The target is a SirA-like protein from Bacillota.

Target sequence: MPNILDARGRSCPEPVIITENAIKSNPNSSLKVLVDSYAAVENITRFVTKKGYNVNIEENNHEFTLNIKK

Starting nanobody, numbered sequentially rather than by an antibody scheme: QVQLVESGGGLVQAGGSLKVSCAASGRTSFFLLMAWFRQAPGKEREFVSGIDIFGDTNYADSVKGRFTISRDNTKNTVSLQMDSLKPEDTAVYYCAASSNYGSNINWASVNYYWGQGTQVTVSS

Backbone model:
């Protein structure tokens, strides 16, 4: 089961920092990150794909789940 | 359920311009990649243009400098502005979208959701 991080309600750059710290702690694990802004989606996706991760996104009622894995 | 609905196709004279647009119905998925493909009679479907969530674009060589892709992330829509149209551009234009993003994009081989298509006809 992947780790789930709730970054909803957080402003830039906090969602990326939370994601970076989780990746550093478990670099080969799958990760789910919950966000509620398009800016967070863009910034996290950019960050993790530069690190070689793939992203799948789910949207529900203006909230987003980023599924991140190698 | 995701449905992609194209609009804006039609008949235009060579040298003219046309804009096609695509919107996701139901808003059940957010897309990281959006693209346009086209299929002329008797030919295979071919990649025309793609745009990712960051606004980075890719174009087939045959349309570079004439076509411009754009997207609106808040409305989950993509558009293709087609200028300097040629009879060779006559085709059904398909909207395509994906919720997956990888570090290396091969636009032709992405597993897309597909629209129904809109006819673009360029008369000489």
């Amino acid at each position: 089961m992947p780790n789930i991080l709730d970054a909803r309600g957080r402003s830039c750059p906090e969602p990326v920092i939370i994601t970076e710290n989780a990746i550093k702690s478990n670099p080969n694990s799958s990760l789910k990150v919950l966000v509620d802004s398009y800016a967070a989606v863009e910034n996290i996706t950019r960050f993790v794909t530069k690190k070689g991760y793939n992203v799948n996104i789910e949207e529900n009622n203006h909230e987003f789940t980023l599924n991140i894995k190698k | 359920q995701v449905q992609l609905v194209e609009s804006g196709g039609g008949l235009v004279q060579a040298g003219g311009s046309l804009k096609v647009s695509c919107a996701a119905s139901g808003r059940t998925s957010f897309f990281l990649l959006m693209a346009w493909f086209r299929q002329a009679p008797g030919k295979e479907r071919e990649f025309v243009s793609g745009i990712d969530i960051f606004g980075d674009t890719n174009y087939a060589d045959s349309v570079k400098g004439r076509f411009t892709i754009s997207r609106d992330n808040t409305k989950n829509t993509v558009s293709l502005q087609m200028d300097s149209l040629k009879p060779e551009d006559t085709a059904v234009y398909y909207c395509a979208a994906s919720s997956n993003y990888g570090s290396n994009i091969n636009w032709a081989s992405v597993n897309y959701y597909w629209g129904q298509g809109t006819q673009v006809t360029v008369s000489s």

All structures and binding effects described here are computed, not measured.

## Variant 1: S99->L

Binder S99, in CDR3, lies against target I57 and shares a backbone hydrogen bond with it. With S99->L, predicted binding is unchanged, and the parent sequence stays. Leucine keeps both interactions, as might be expected for a bond that needs only main-chain atoms.

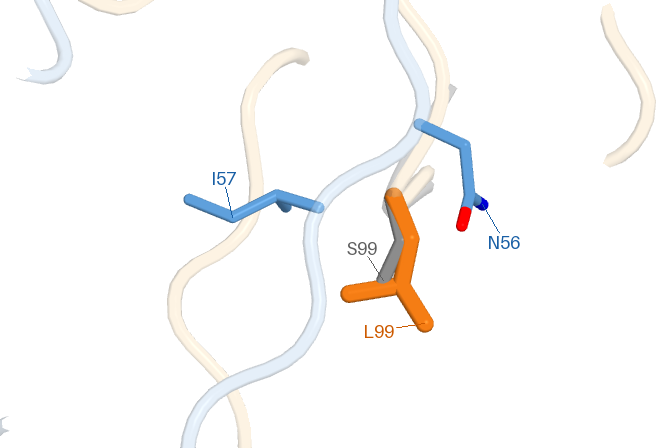
S99->L near target N56 and I57, with the old side chain gray, the new one orange and target residues blue. These views use one predicted model apiece and draw its polar contacts as dashes; the description keeps to bonds found in a majority of the models.

## Variant 2: S29->F

S29->F replaces a CDR1 serine that only grazes target E59. This variant is a poorer predicted binder. The new ring finds no stable partner, while binder F31 moves onto target Y38, V41 and I57, and binder F30 loses I57, E59 and F64. The loop appears to shift into a less favorable arrangement.

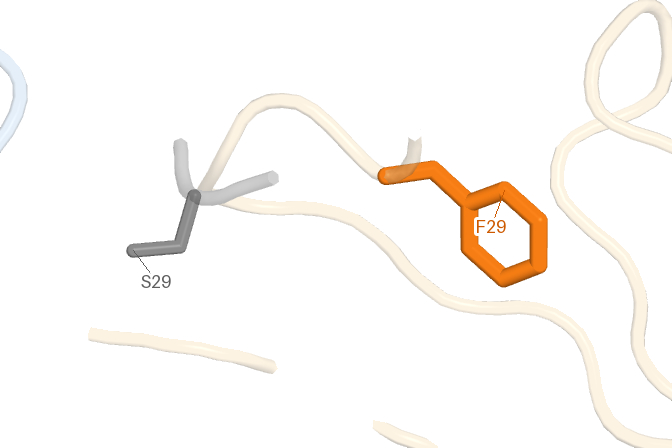
S29->F, with the old binder superimposed on the new pose and no target residue close enough to draw.

## Variant 3: F54->L and Y101->F

Binder F54, in CDR2, covers target helix residues E42, T45 and R46. Binder Y101, in CDR3, rests on target T45 and T49 and pairs its backbone with V55. Together, F54->L and Y101->F are predicted to be neutral and are not kept. L54 reaches only R46, whereas F101 preserves the tyrosine's contacts, suggesting that the hydroxyl is dispensable.

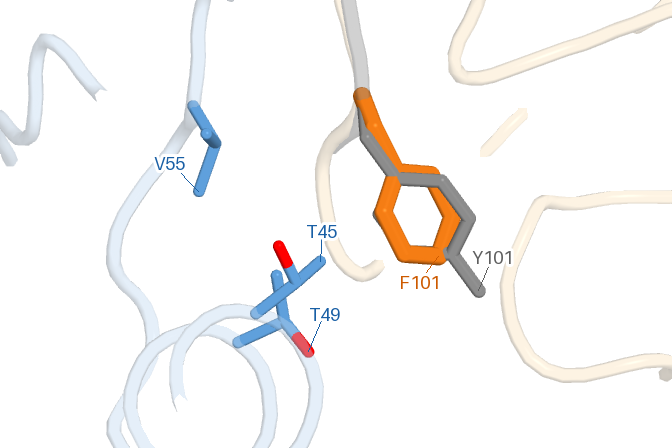
Y101->F beside target T45, T49 and V55.

## Variant 4: L32->E

Binder L32, in CDR1, sits against the target strand residues V55 and I57. L32->E is expected to reduce affinity sharply, and no reliable pose emerges. Burying a carboxylate against these hydrocarbon side chains would probably strip away its water without offering a polar partner.

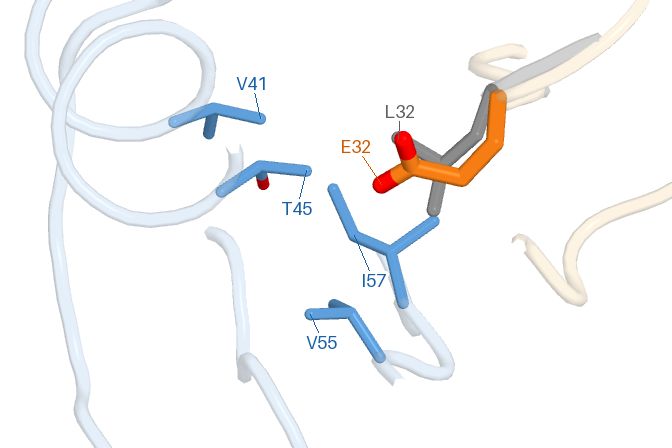
L32->E superimposed on the earlier pose, with target V41, T45, V55 and I57.

## Variant 5: N100->S

The CDR3 residue N100 forms a hydrogen bond with target N56. N100->S is predicted to be neutral, so asparagine stays. Serine also bonds to N56, so a smaller polar residue seems able to fill the same role.

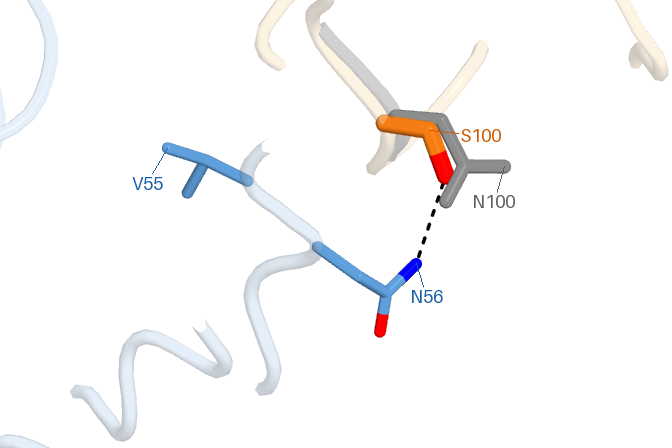
N100->S near target V55 and N56.

## Variant 6: F54->Y

F54->Y adds a hydroxyl to the binder ring that lies across target E42, T45 and R46. The result is expected to be a weaker binder. Tyrosine gains hydrogen bonding to the target helix backbone but leaves T45, and binder L32 and F30 lose target V55 and E59, respectively. Accommodating the hydroxyl may cost more in packing than it returns.

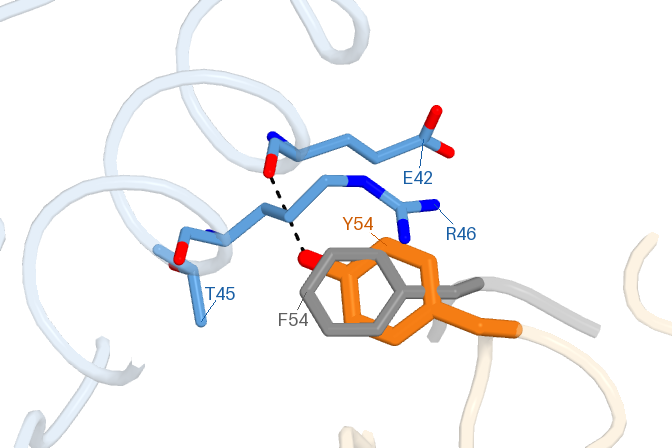
F54->Y against target E42, T45 and R46.

## Variant 7: Y101->A

Y101->A removes the binder ring resting on target T45 and T49, at a position whose backbone pairs with V55. Predicted binding is reduced. The backbone bond survives, but both threonine contacts disappear. Since phenylalanine retains them in variant 3, the ring's packing is probably what matters.

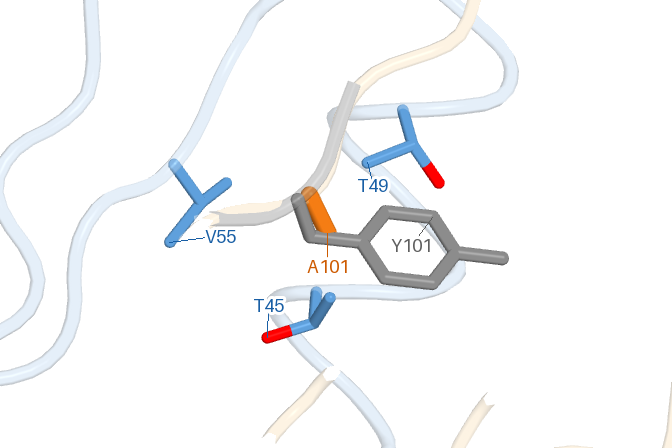
Y101->A with target T45, T49 and V55.

## Variant 8: N100->Q

N100->Q lengthens the binder side chain that hydrogen-bonds to target N56. Predicted binding is unchanged, and the replacement is dropped. Glutamine touches N56 without forming the bond, which suggests that this bond contributes little.

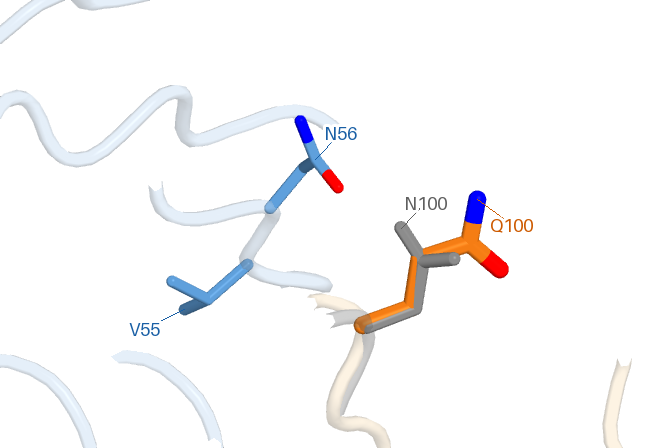
N100->Q alongside target V55 and N56.

## Variant 9: L32->H

L32->H puts an imidazole in place of the binder leucine that contacts target V55 and I57. The variant is a much poorer predicted binder and cannot be placed on the target with confidence. Histidine, like glutamate, is polar and shaped differently from leucine, so this patch likely needs a well-fitting hydrophobic partner.

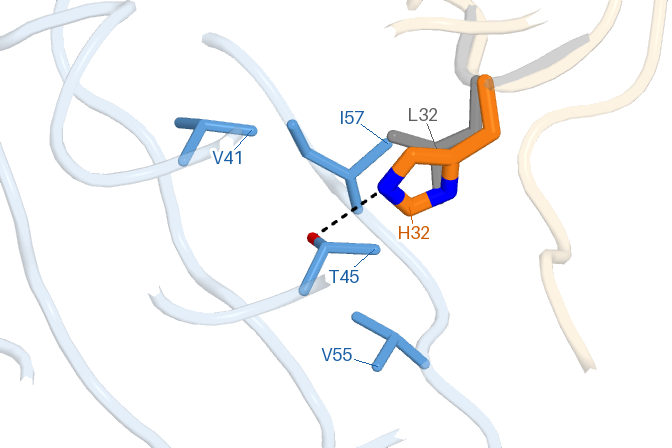
L32->H overlaid on the earlier pose, among target V41, T45, V55 and I57.

## Variant 10: I53->L

Binder I53, in CDR2, leans on target E42. I53->L is expected to enhance affinity, and this variant becomes the parent sequence. Leucine keeps E42 and adds T45, while binder S29 gains a backbone hydrogen bond to target E59. Branching farther from the backbone may suit the helix surface in this setting.

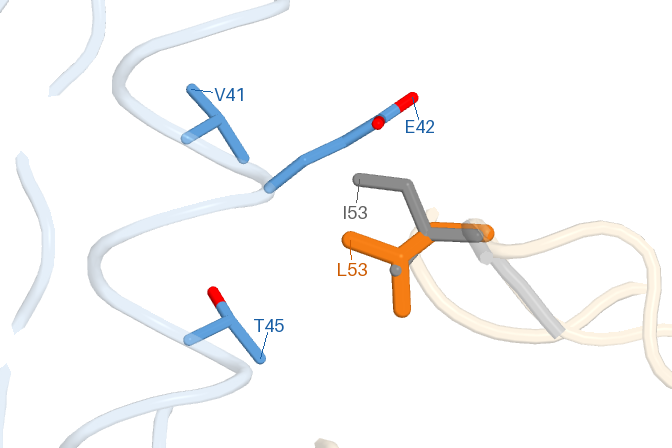
I53->L next to target V41, E42 and T45.

## Variant 11: F30->I

Binder F30, in CDR1, spans target Y38, I57, E59 and F64. F30->I is predicted to be deleterious. Isoleucine holds only Y38 and F64, and binder S99 no longer packs against target I57. In this parent sequence, the smaller side chain seems to leave I57 poorly covered.

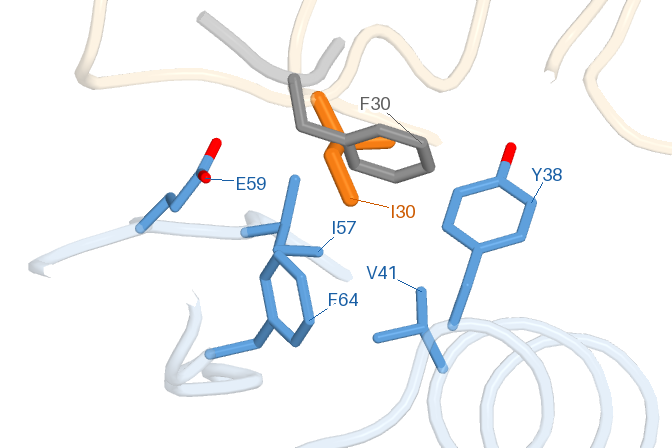
F30->I among target Y38, V41, I57, E59 and F64.

## Variant 12: T28->N and G102->P

Binder T28, in CDR1, brushes target E59, and G102, in CDR3, has only marginal contact with target T49 and N54. With T28->N and G102->P, predicted binding is improved, and both enter the parent sequence.

N28 lies against target E58 and hydrogen-bonds to the E59 backbone, including a main-chain pairing. P102 hardly meets the target, but binder S99 now bonds to target N56, and binder S103 engages G52 and N54. Asparagine may secure the strand edge and proline may stiffen CDR3, but their contributions cannot be separated.

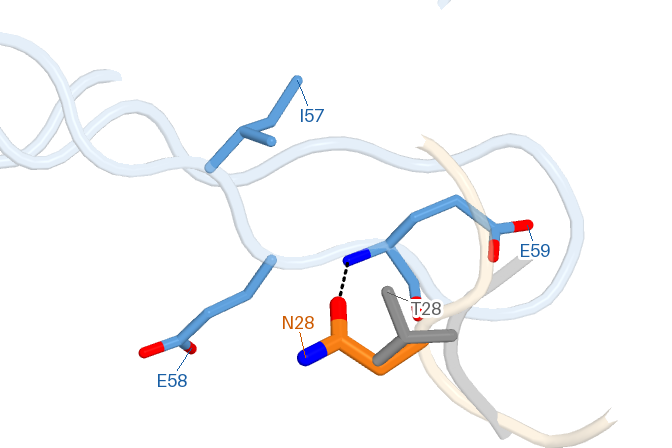
T28->N beside target I57, E58 and E59.

## Variant 13: L53->F

In the current parent sequence, binder L53 touches target V41, E42 and T45. L53->F is predicted to be neutral and is not adopted. The ring contacts target Y38 instead, while binder L32 loses V55 and binder N28 loses its main-chain pairing with E59. The new aromatic contact may offset these losses.

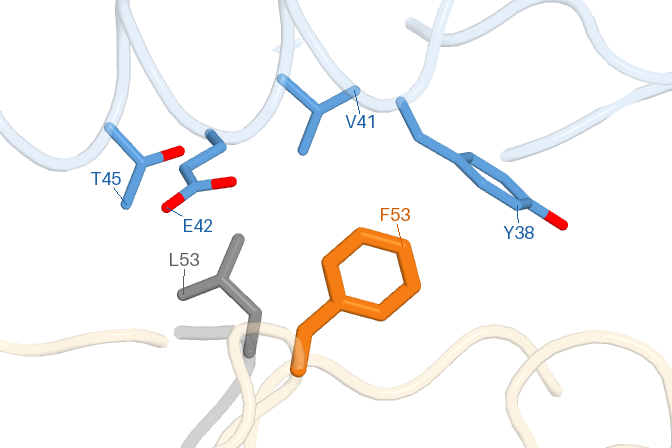
L53->F with target Y38, V41, E42 and T45.

## Variant 14: L53->I

L53->I restores the original binder residue in place of the leucine on target V41, E42 and T45. Predicted binding is about the same, and leucine stays. Isoleucine only skims V41, and binder N28 again loses its main-chain pairing. The contacts do not explain the tie, but leucine's advantage in variant 10 may depend on the surrounding sequence.

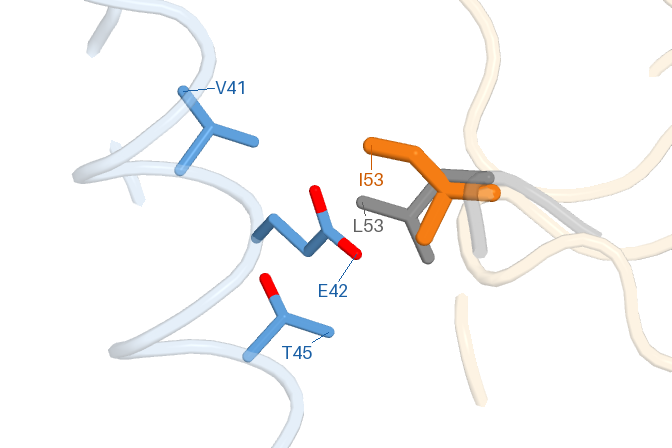
L53->I near target V41, E42 and T45.

## Variant 15: F30->I

F30->I is now tested with N28 and P102 present, again replacing the binder ring on target Y38, I57, E59 and F64. This time it is predicted to be neutral, and F30 is retained. Unlike in variant 11, isoleucine reaches I57 as well as Y38 and F64. That may explain the tolerance, despite lost contacts at binder N28 and L53.

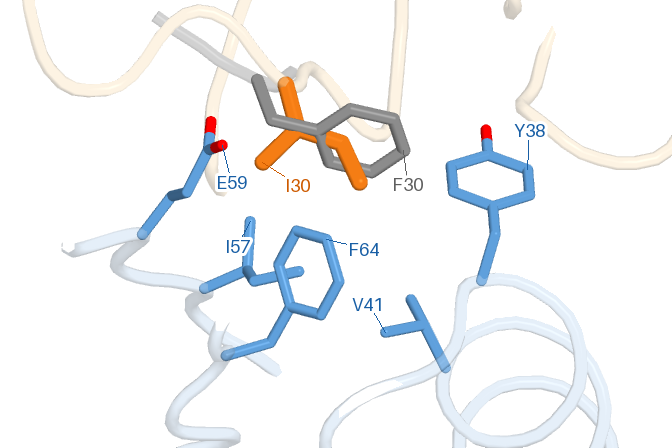
F30->I surrounded by target Y38, V41, I57, E59 and F64.

## Variant 16: S99->R

Binder S99 now hydrogen-bonds to target N56, in addition to its packing and backbone bond with I57. S99->R gives a better predicted binder and is carried forward. Arginine keeps the I57 interactions, but the N56 bond and binder N28's main-chain pairing disappear, so the contacts do not account for the gain. Longer-range attraction to target E58 and E59 is possible, though no salt bridge appears.

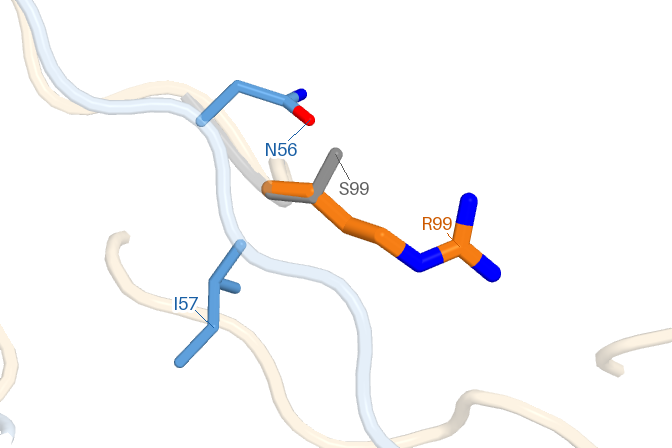
S99->R beside target N56 and I57.

## What the target favors

The best design carries T28->N, I53->L, S99->R and G102->P. It has a confidently modelled interface and is expected to be a much stronger binder than the starting nanobody.

Final sequence: QVQLVESGGGLVQAGGSLKVSCAASGRNSFFLLMAWFRQAPGKEREFVSGIDLFGDTNYADSVKGRFTISRDNTKNTVSLQMDSLKPEDTAVYYCAASRNYPSNINWASVNYYWGQGTQVTVSS

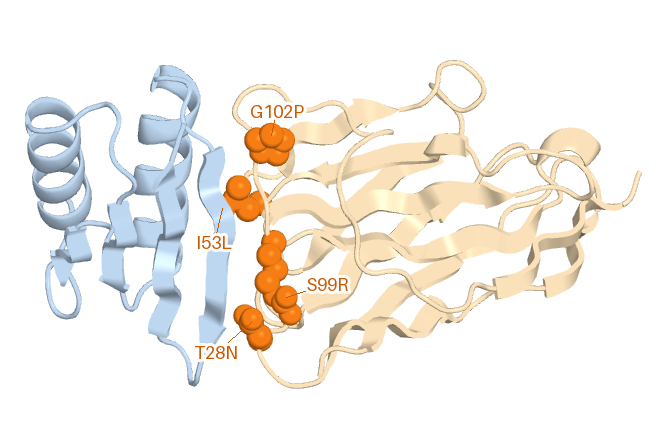
The final complex, with the target pale blue, the binder pale orange and side chains that differ from the start as orange spheres.

The predictions favor hydrophobic packing across the target's helix and neighboring strand, supported by backbone bonds from binder positions 99 and 101 to target I57 and V55. Binder position 32 is the most sensitive one tested, with leucine preferred against those same two residues. Position 30 favors a hydrophobe that covers target Y38, I57 and F64, most reliably phenylalanine. Position 101 favors an aromatic ring over target T45 and T49.

Along the helix, binder positions 53 and 54 suit nonpolar side chains such as leucine and phenylalanine, with some latitude. Arginine is favored at 99, and N28 and P102 are favored as a pair, while position 100 accepts asparagine, serine or glutamine.

The predictions argue against charged or polar residues at binder position 32, a bulky ring at 29, tyrosine at 54 and removal of the ring at 101.